The site on this bacterial acyl-CoA thioesterase offers few large side chains to grip. It is mostly helical, with glycines and alanines that leave the backbone accessible, set among a leucine, a proline and several polar or acidic residues. A binder, here a nanobody, has to fit this surface closely without burying polar groups that lack partners. All complexes described here are computer models, and the binding outcomes drawn from them are predictions, not measurements.

Target sequence: MSTPHTTDFTVSETWLDSFGHVNNARYLEIFEQARWNWLVAGGIDSGLIRSTGIGPVILELTLRFRKELLPRQQFRIHSWCESYRKKILIIQQELRLLDAQGASDELAAEIRLTAGLMDLAERKLIDPPPEWQAGMGVEWEA

Starting nanobody: QVQLQESGGGLVQAGGSLRLSCAASGSTDNIAYYGWYRQAPGKQREFVAISIARNTLYAGSVKGRFTISRDNAKNTVYLQMNSLEPEDTAVYYCNVYVNGQHYWGQGTQVTVSA

Computed backbone of the complex, before any changes:
Amino acid sequence: MSTPHTTDFTVSETWLDSFGHVNNARYLEIFEQARWNWLVAGGIDSGLIRSTGIGPVILELTLRFRKELLPRQQFRIHSWCESYRKKILIIQQELRLLDAQGASDELAAEIRLTAGLMDLAERKLIDPPPEWQAGMGVEWEA
Amino acid sequence: QVQLQESGGGLVQAGGSLRLSCAASGSTDNIAYYGWYRQAPGKQREFVAISIARNTLYAGSVKGRFTISRDNAKNTVYLQMNSLEPEDTAVYYCNVYVNGQHYWGQGTQVTVSA
């Protein structure tokens, strides 16, 4: 299995609700940005999706909150594919606060996603093409 | 615009080895990945190997016998083919993805005799 992809962030004050907490929907946006950074680094960008008509879809997700994010804290999201069996892709992501030395430390949030690749014109799930398998660092179990 | 030149094909006996090369030229900044595909007579083009970021993937039929590698300084990808079998006979095509587009070479013939 490949090494998890990472993206670093700094907590923005614009992410906070009136109680000073990062809005729940903002977590989903942040995790999504990390997934896009992961796909792009693996060679899967919007051009490939448009030219092939194949794109990812989320079927369900579970987001767990473990520790509050404070303004200006630095954190790292780790993203990886747990498995890809038949047409079902399981993605894991962990949001970890960075310590003073810039290393990943406390787990603040995590998300598990059930997803697939869709033929966007036919609106049907498909088996993953090789570039998706390689770009996500997963071995497909047909 | 990217141009691909494959080389290294030829005739080899079963059990032998060949190394294919594919050099990319032109607008080659930020090549995202290299791939090898092949097409045997009367068959559809099939996936062989891909090198993307730090990952590689092989078709099951070649795993353990073929090795993809690349030299980013030369914009060149290689396919080391060991323990060749007659079933590996095909035209081998190089593929690169760069700047949101796929580019293909013209192919190089590999023939494996019994």
């Amino acid at each position: 299995m490949s090494t998890p992809h990472t993206t670093d962030f700094t907590v923005s004050e614009t992410w906070l609700d009136s109680f000073g907490h990062v809005n729940n929907a903002r977590y989903l946006e942040i995790f999504e940005q990390a997934r896009w950074n992961w796909l792009v680094a693996g060679g899967i960008d919007s051009g490939l999706i448009r030219s092939t008509g194949i794109g990812p879809v989320i079927l369900e997700l579970t987001l767990r909150f473990r520790k509050e994010l404070l303004p200006r804290q630095q954190f790292r999201i780790h993203s990886w594919c747990e498995s890809y069996r038949k047409k079902i892709l399981i993605i894991q992501q962990e949001l970890r606060l960075l310590d003073a030395q810039g290393a990943s430390d406390e787990l603040a949030a995590e998300i598990r996603l059930t997803a697939g690749l869709m033929d966007l014109a036919e609106r049907k799930l498909i088996d993953p093409p090789p570039e998706w398998q390689a770009g996500m660092g997963v071995e497909w179990e047909a | 615009q990217v141009q691909l030149q494959e080389s290294g094909g030829g005739l080899v006996q079963a059990g032998g080895s060949l190394r294919l090369s594919c050099a990319a030229s032109g607008s080659t900044d930020n090549i995202a990945y290299y791939g090898w595909y092949r097409q045997a007579p009367g068959k559809q083009r099939e996936f062989v190997a891909i090198s993307i970021a730090r990952n590689t993937l092989y078709a099951g039929s070649v795993k353990g016998r073929f090795t993809i590698s690349r030299d980013n300084a030369k914009n060149t990808v290689y396919l080391q083919m060991n323990s060749l079998e007659p079933e590996d006979t095909a035209v081998y095509y190089c593929n690169v993805y760069v700047n949101g587009q796929h580019y293909w070479g013209q192919g190089t013939q590999v023939t494996v005799s019994a």

Numbering is sequential along each chain, with no antibody scheme, and residues belong to the binder unless labelled as the target's. Each variant is made from, and compared with, the best design so far, called the reference.

## Variant 1: position 97

Y97→F, in CDR3, is expected to enhance affinity greatly. The tyrosine lies against target D45 and L48, hydrogen bonding to the former and to the backbone of the latter. Phenylalanine gives up those bonds and rests against target L48 and T52, which suggests that a purely nonpolar ring suits this patch. In CDR2, I50 gains target P130, and N55 and L57 gain target A134, while I52 loses target G42 and G135. This variant becomes the reference.

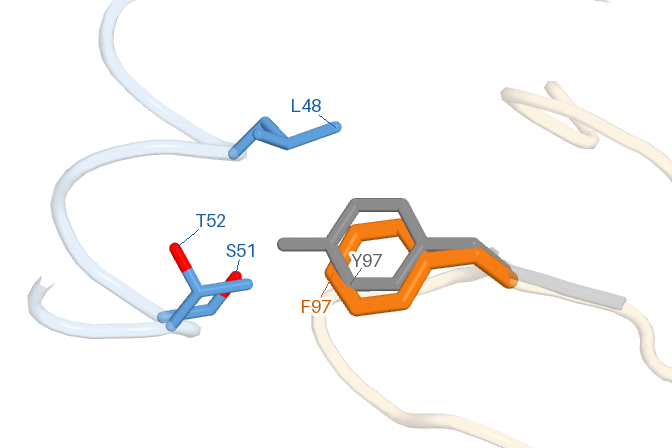
Y97→F near target L48, S51 and T52, with the old binder overlaid on the new pose (old side chain gray, new orange, target blue). Throughout, dashed lines are the polar contacts of just the one model drawn; the text goes by what most predictions agree on, which may be fewer bonds.

## Variant 2: positions 33, 52, 57 and 97

Together, Y33→F in CDR1, I52→T and L57→P in CDR2, and F97→L in CDR3 are predicted to be severely damaging. All four original residues touch the target, and the variant cannot be placed reliably. Lost nonpolar contact is a plausible cause, but no single substitution can be blamed.

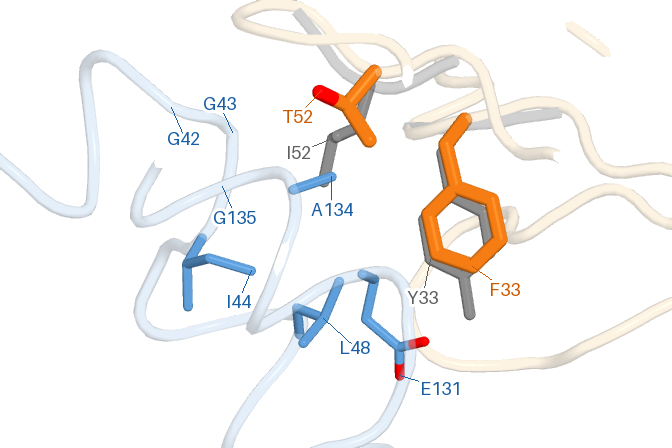
I52→T and Y33→F overlaid on the earlier pose, near target G43, E131 and A134.

## Variant 3: position 54

With R54→G in CDR2, the nanobody is expected to be a much weaker binder. No dependable binding mode emerges, yet the arginine has no stable target contact to lose. Glycine may loosen the loop in this sequence context.

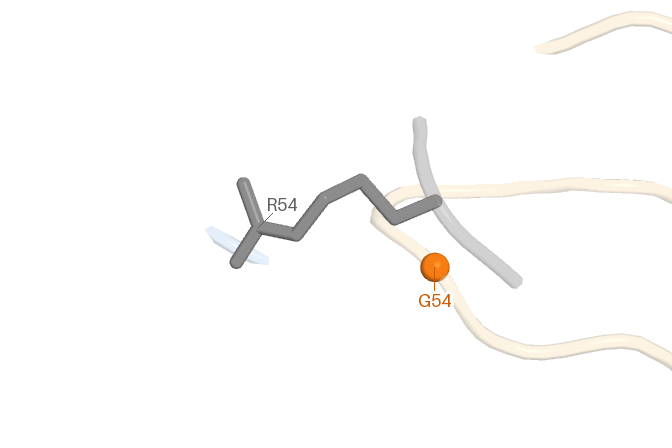
R54→G, with no target residue near enough to show.

## Variant 4: positions 33, 57, 97 and 100

Combining Y33→K, L57→V, F97→S and G100→S is expected to reduce affinity sharply. The modelled complex becomes uncertain. The set removes the rings that meet target E131, L48 and T52 and shortens the side chain beside target P130, though these effects cannot be separated.

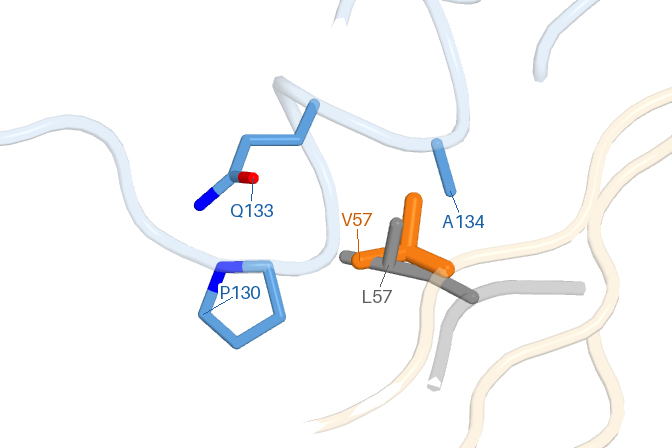
L57→V beside target P130, Q133 and A134.

## Variant 5: position 102

H102→K, in CDR3, is predicted to be advantageous and is carried forward. Neither the reference's histidine nor the new lysine holds a steady contact with the target, so the contacts do not explain the gain.

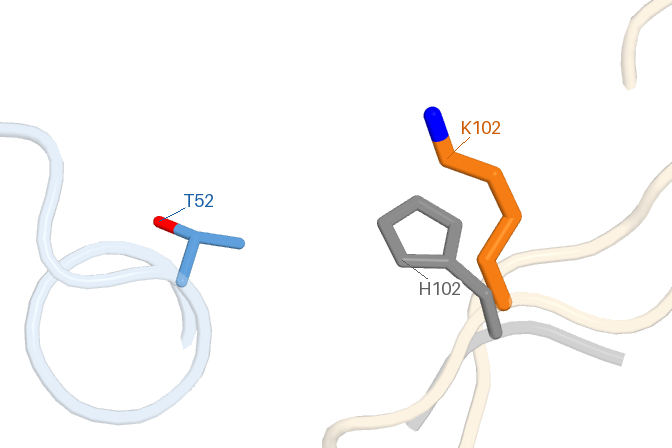
H102→K with target T52.

## Variant 6: positions 33, 52, 57 and 100

A much weaker binder is expected from Y33→F, I52→L, L57→N and G100→K together. In the reference, I52 and L57 both lie against target A134, while the variant has no trustworthy placement. Reshaping one and making the other polar could spoil that fit, although the other substitutions may contribute.

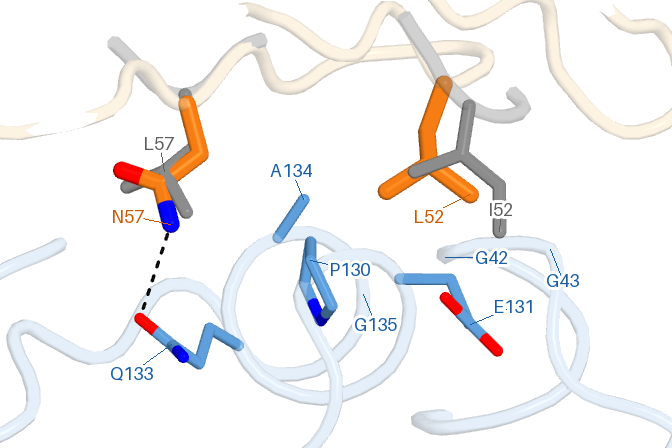
I52→L and L57→N near target G43, P130, Q133 and A134.

## Variant 7: position 55

The CDR2 substitution N55→G is predicted to be highly damaging. Asparagine touches target A134 and hydrogen bonds to its backbone, and with glycine the complex is no longer well defined. With the rest of this reference unchanged, the loop may depend on that anchor.

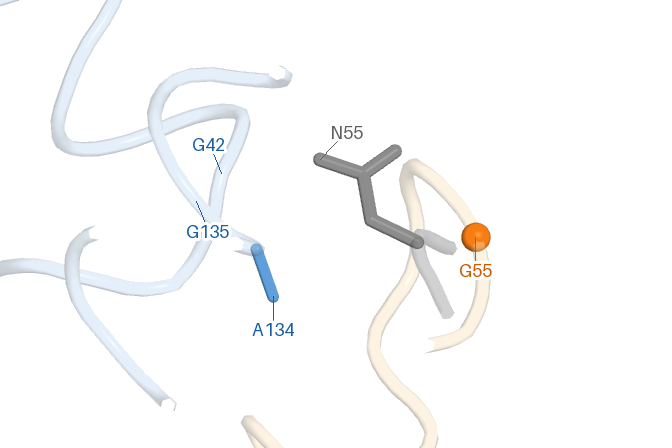
N55→G near target G42, A134 and G135.

## Variant 8: position 33

Y33→P is expected to reduce affinity. Proline still meets target E131, I52 gains target G42, and the G100 backbone forms a hydrogen bond to target S51. These additions apparently do not make up for replacing a broad aromatic side chain with a small ring that constrains the backbone.

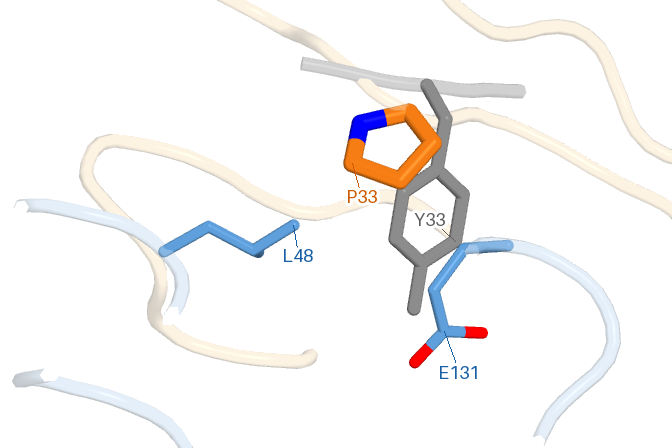
Y33→P beside target L48 and E131.

## Variant 9: position 32

In CDR1, A32→V is predicted to be tolerated, with essentially no change. Alanine has no lasting contact, and valine only grazes target G43. I52 again gains target G42 and G100 its backbone bond to target S51, without evident benefit. The reference keeps alanine.

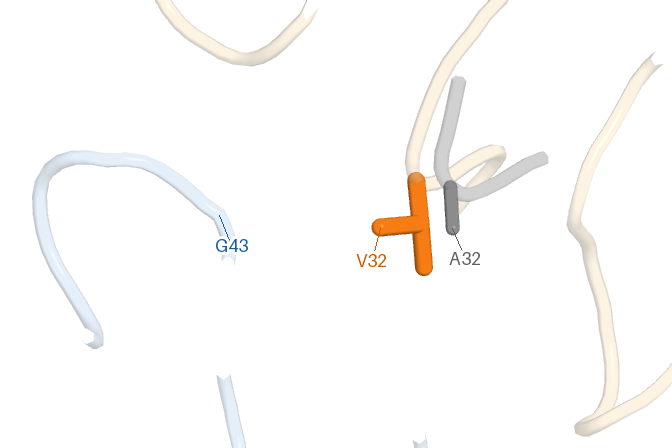
A32→V next to target G43.

## Variant 10: position 52

I52→L is expected to reduce affinity greatly. Leucine retains isoleucine's contacts with target G43 and A134 and adds target G42 and E131. Since the two residues are isomers, shape is the likely issue: branching close to the backbone may fit these small target residues better, or support CDR2.

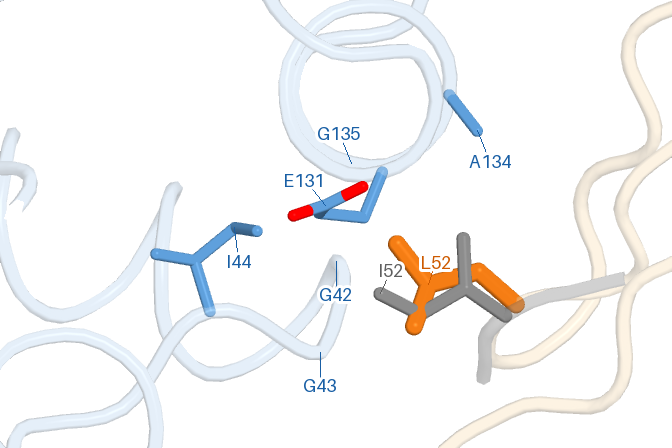
I52→L among target G42, G43, E131 and A134.

## Variant 11: positions 33, 50, 53 and 56

Y33→T with the CDR2 substitutions I50→L, A53→V and T56→A is predicted to be very damaging. In the reference, Y33 and I50 share target E131, I50 also meets target P130, and A53 sits against target G42, while T56 has no steady partner. The variant gives no credible complex, leaving the responsible change unknown.

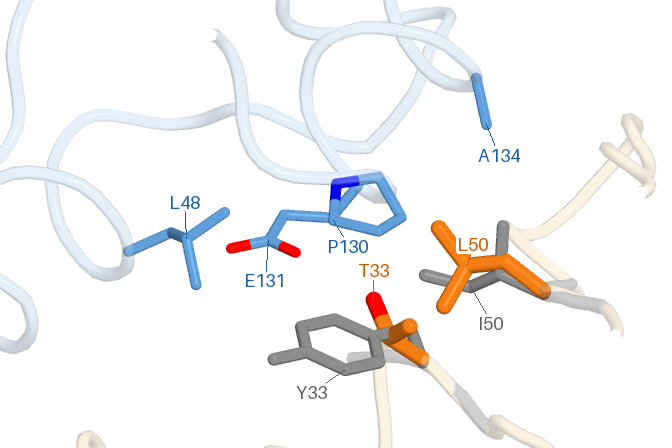
I50→L and Y33→T overlaid on the earlier pose, near target L48, P130 and E131.

## Variant 12: position 57

The L57→W variant is expected to be a far weaker binder. Tryptophan keeps target Q133 and A134, hydrogen bonds to the former and extends to target G137, V138 and E139, while K63 gains a salt bridge to target E139. However, both position 57 and I50 lose target P130. Covering that nonpolar ring seems to matter more than reaching outward.

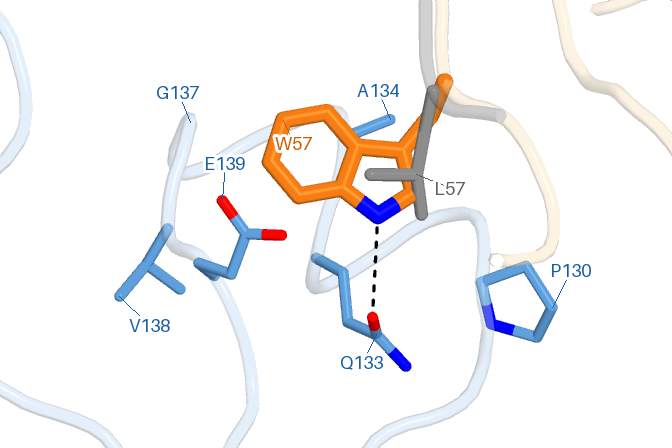
L57→W with target P130, Q133, A134 and G137 to E139.

## Variant 13: positions 32, 54, 55 and 100

Made together, A32→V, R54→G, N55→G and G100→L are expected to give a stronger binder, and all four enter the reference. G54 forms a backbone-to-backbone hydrogen bond with target G42, while G55 loses the asparagine's bond and only brushes target A134. In CDR3, L100 rests against target G47, where glycine merely skimmed target S51. V32 lightly touches target G43.

Each new glycine is predicted to be very damaging alone, so context matters. The pair may allow a turn that neither permits singly, but the gain cannot be assigned to any one substitution.

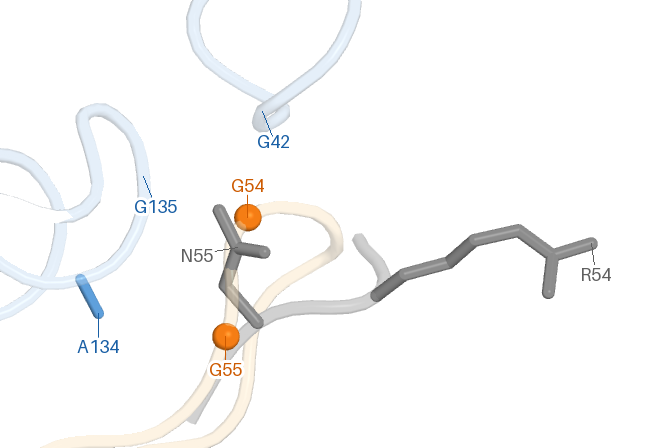
N55→G and R54→G near target G42, A134 and G135.

## Variant 14: position 100

L100→Y is predicted to be tolerated but no better, so leucine stays. Both side chains lie against target G47, suggesting that this spot accepts aliphatic and aromatic bulk alike.

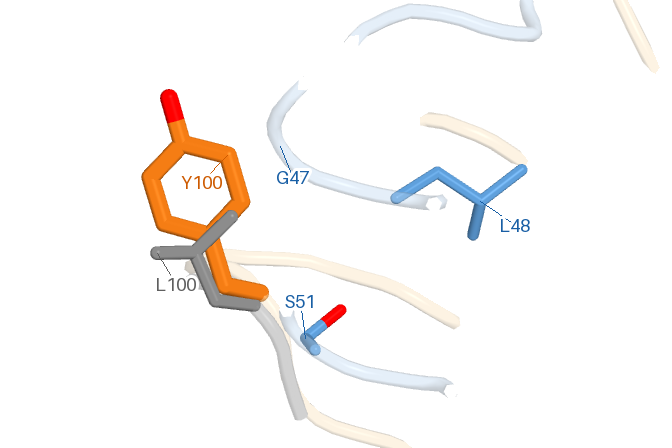
L100→Y beside target G47, L48 and S51.

## Variant 15: positions 33, 52, 53 and 57

The set Y33→H, I52→K, A53→V and L57→Y is expected to reduce affinity steeply. No reliable arrangement is found. A charge beside target G43 and A134, or extra bulk near target G42 and P130, could disrupt the fit, as could losing the tyrosine.

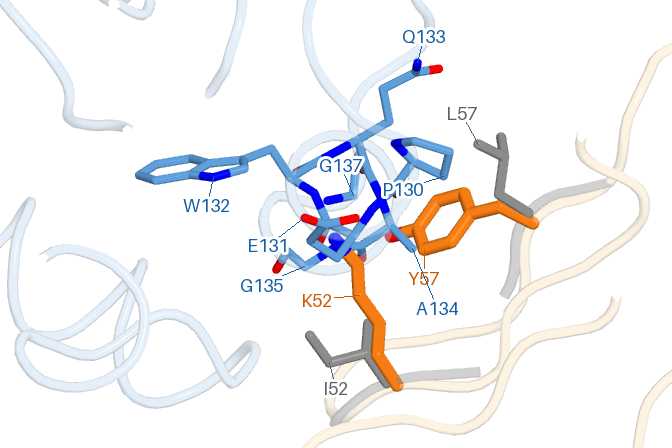
I52→K and L57→Y overlaid on the earlier pose, near target P130, E131, Q133 and A134.

## Variant 16: position 33

On its own, Y33→N is predicted to be severely damaging. Tyrosine lies against target E131, whereas the asparagine variant has no well-defined placement. A small amide probably cannot replace the ring's surface.

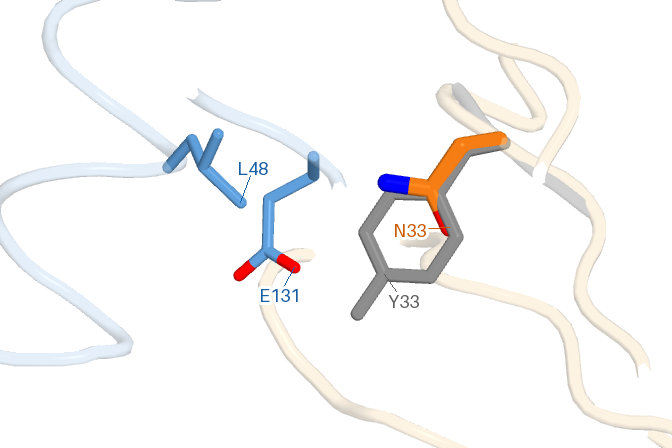
Y33→N overlaid on the earlier pose, with target L48 and E131.

## Variant 17: position 33

Y33→E is expected to yield a much weaker binder. Again the complex is uncertain. Besides removing the ring, the substitution would put a negative charge near target E131, where repulsion may add to the cost.

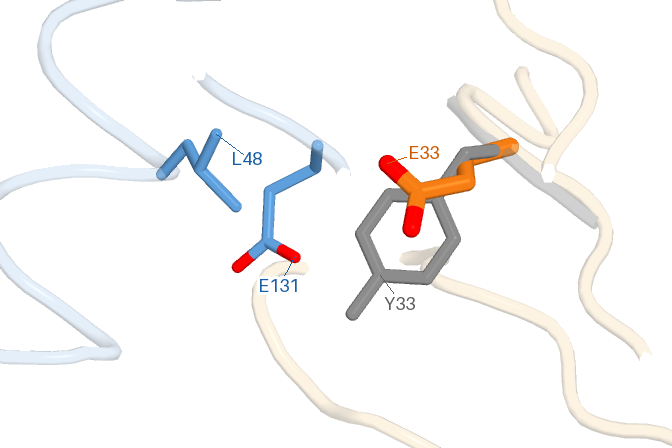
Y33→E overlaid on the earlier pose, with target L48 and E131.

## The resulting design

Variant 13 is the best overall, carrying A32→V, R54→G, N55→G, Y97→F, G100→L and H102→K. It is expected to be a far stronger binder than the starting nanobody, and its interface is modelled with confidence.

Final sequence: QVQLQESGGGLVQAGGSLRLSCAASGSTDNIVYYGWYRQAPGKQREFVAISIAGGTLYAGSVKGRFTISRDNAKNTVYLQMNSLEPEDTAVYYCNVFVNLQKYWGQGTQVTVSA

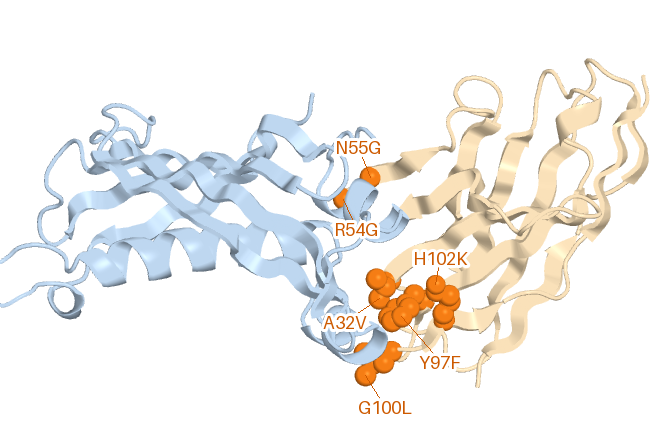
The final complex, with the target pale blue, the binder pale orange and side chains that differ from the start as orange spheres.

## What this target wants

The predictions favor closely fitted, largely nonpolar side chains. In CDR3, they prefer phenylalanine to tyrosine at 97, against target L48 and T52, and accept leucine or tyrosine at 100, over target G47. Around target P130 to A134, the interface rests on Y33, framework F47, I50, I52 and L57. A53 and the G54 backbone meet target G42, although glycines at 54 and 55 are favored only as a pair, tested alongside V32 and L100. Lysine is preferred to histidine at 102 for no visible reason.

The predictions disfavor proline, asparagine or glutamate at 33, leucine at 52 and tryptophan at 57, as well as replacing several of these core residues at once. At these positions they favor keeping the existing shape over adding contacts or hydrogen bonds.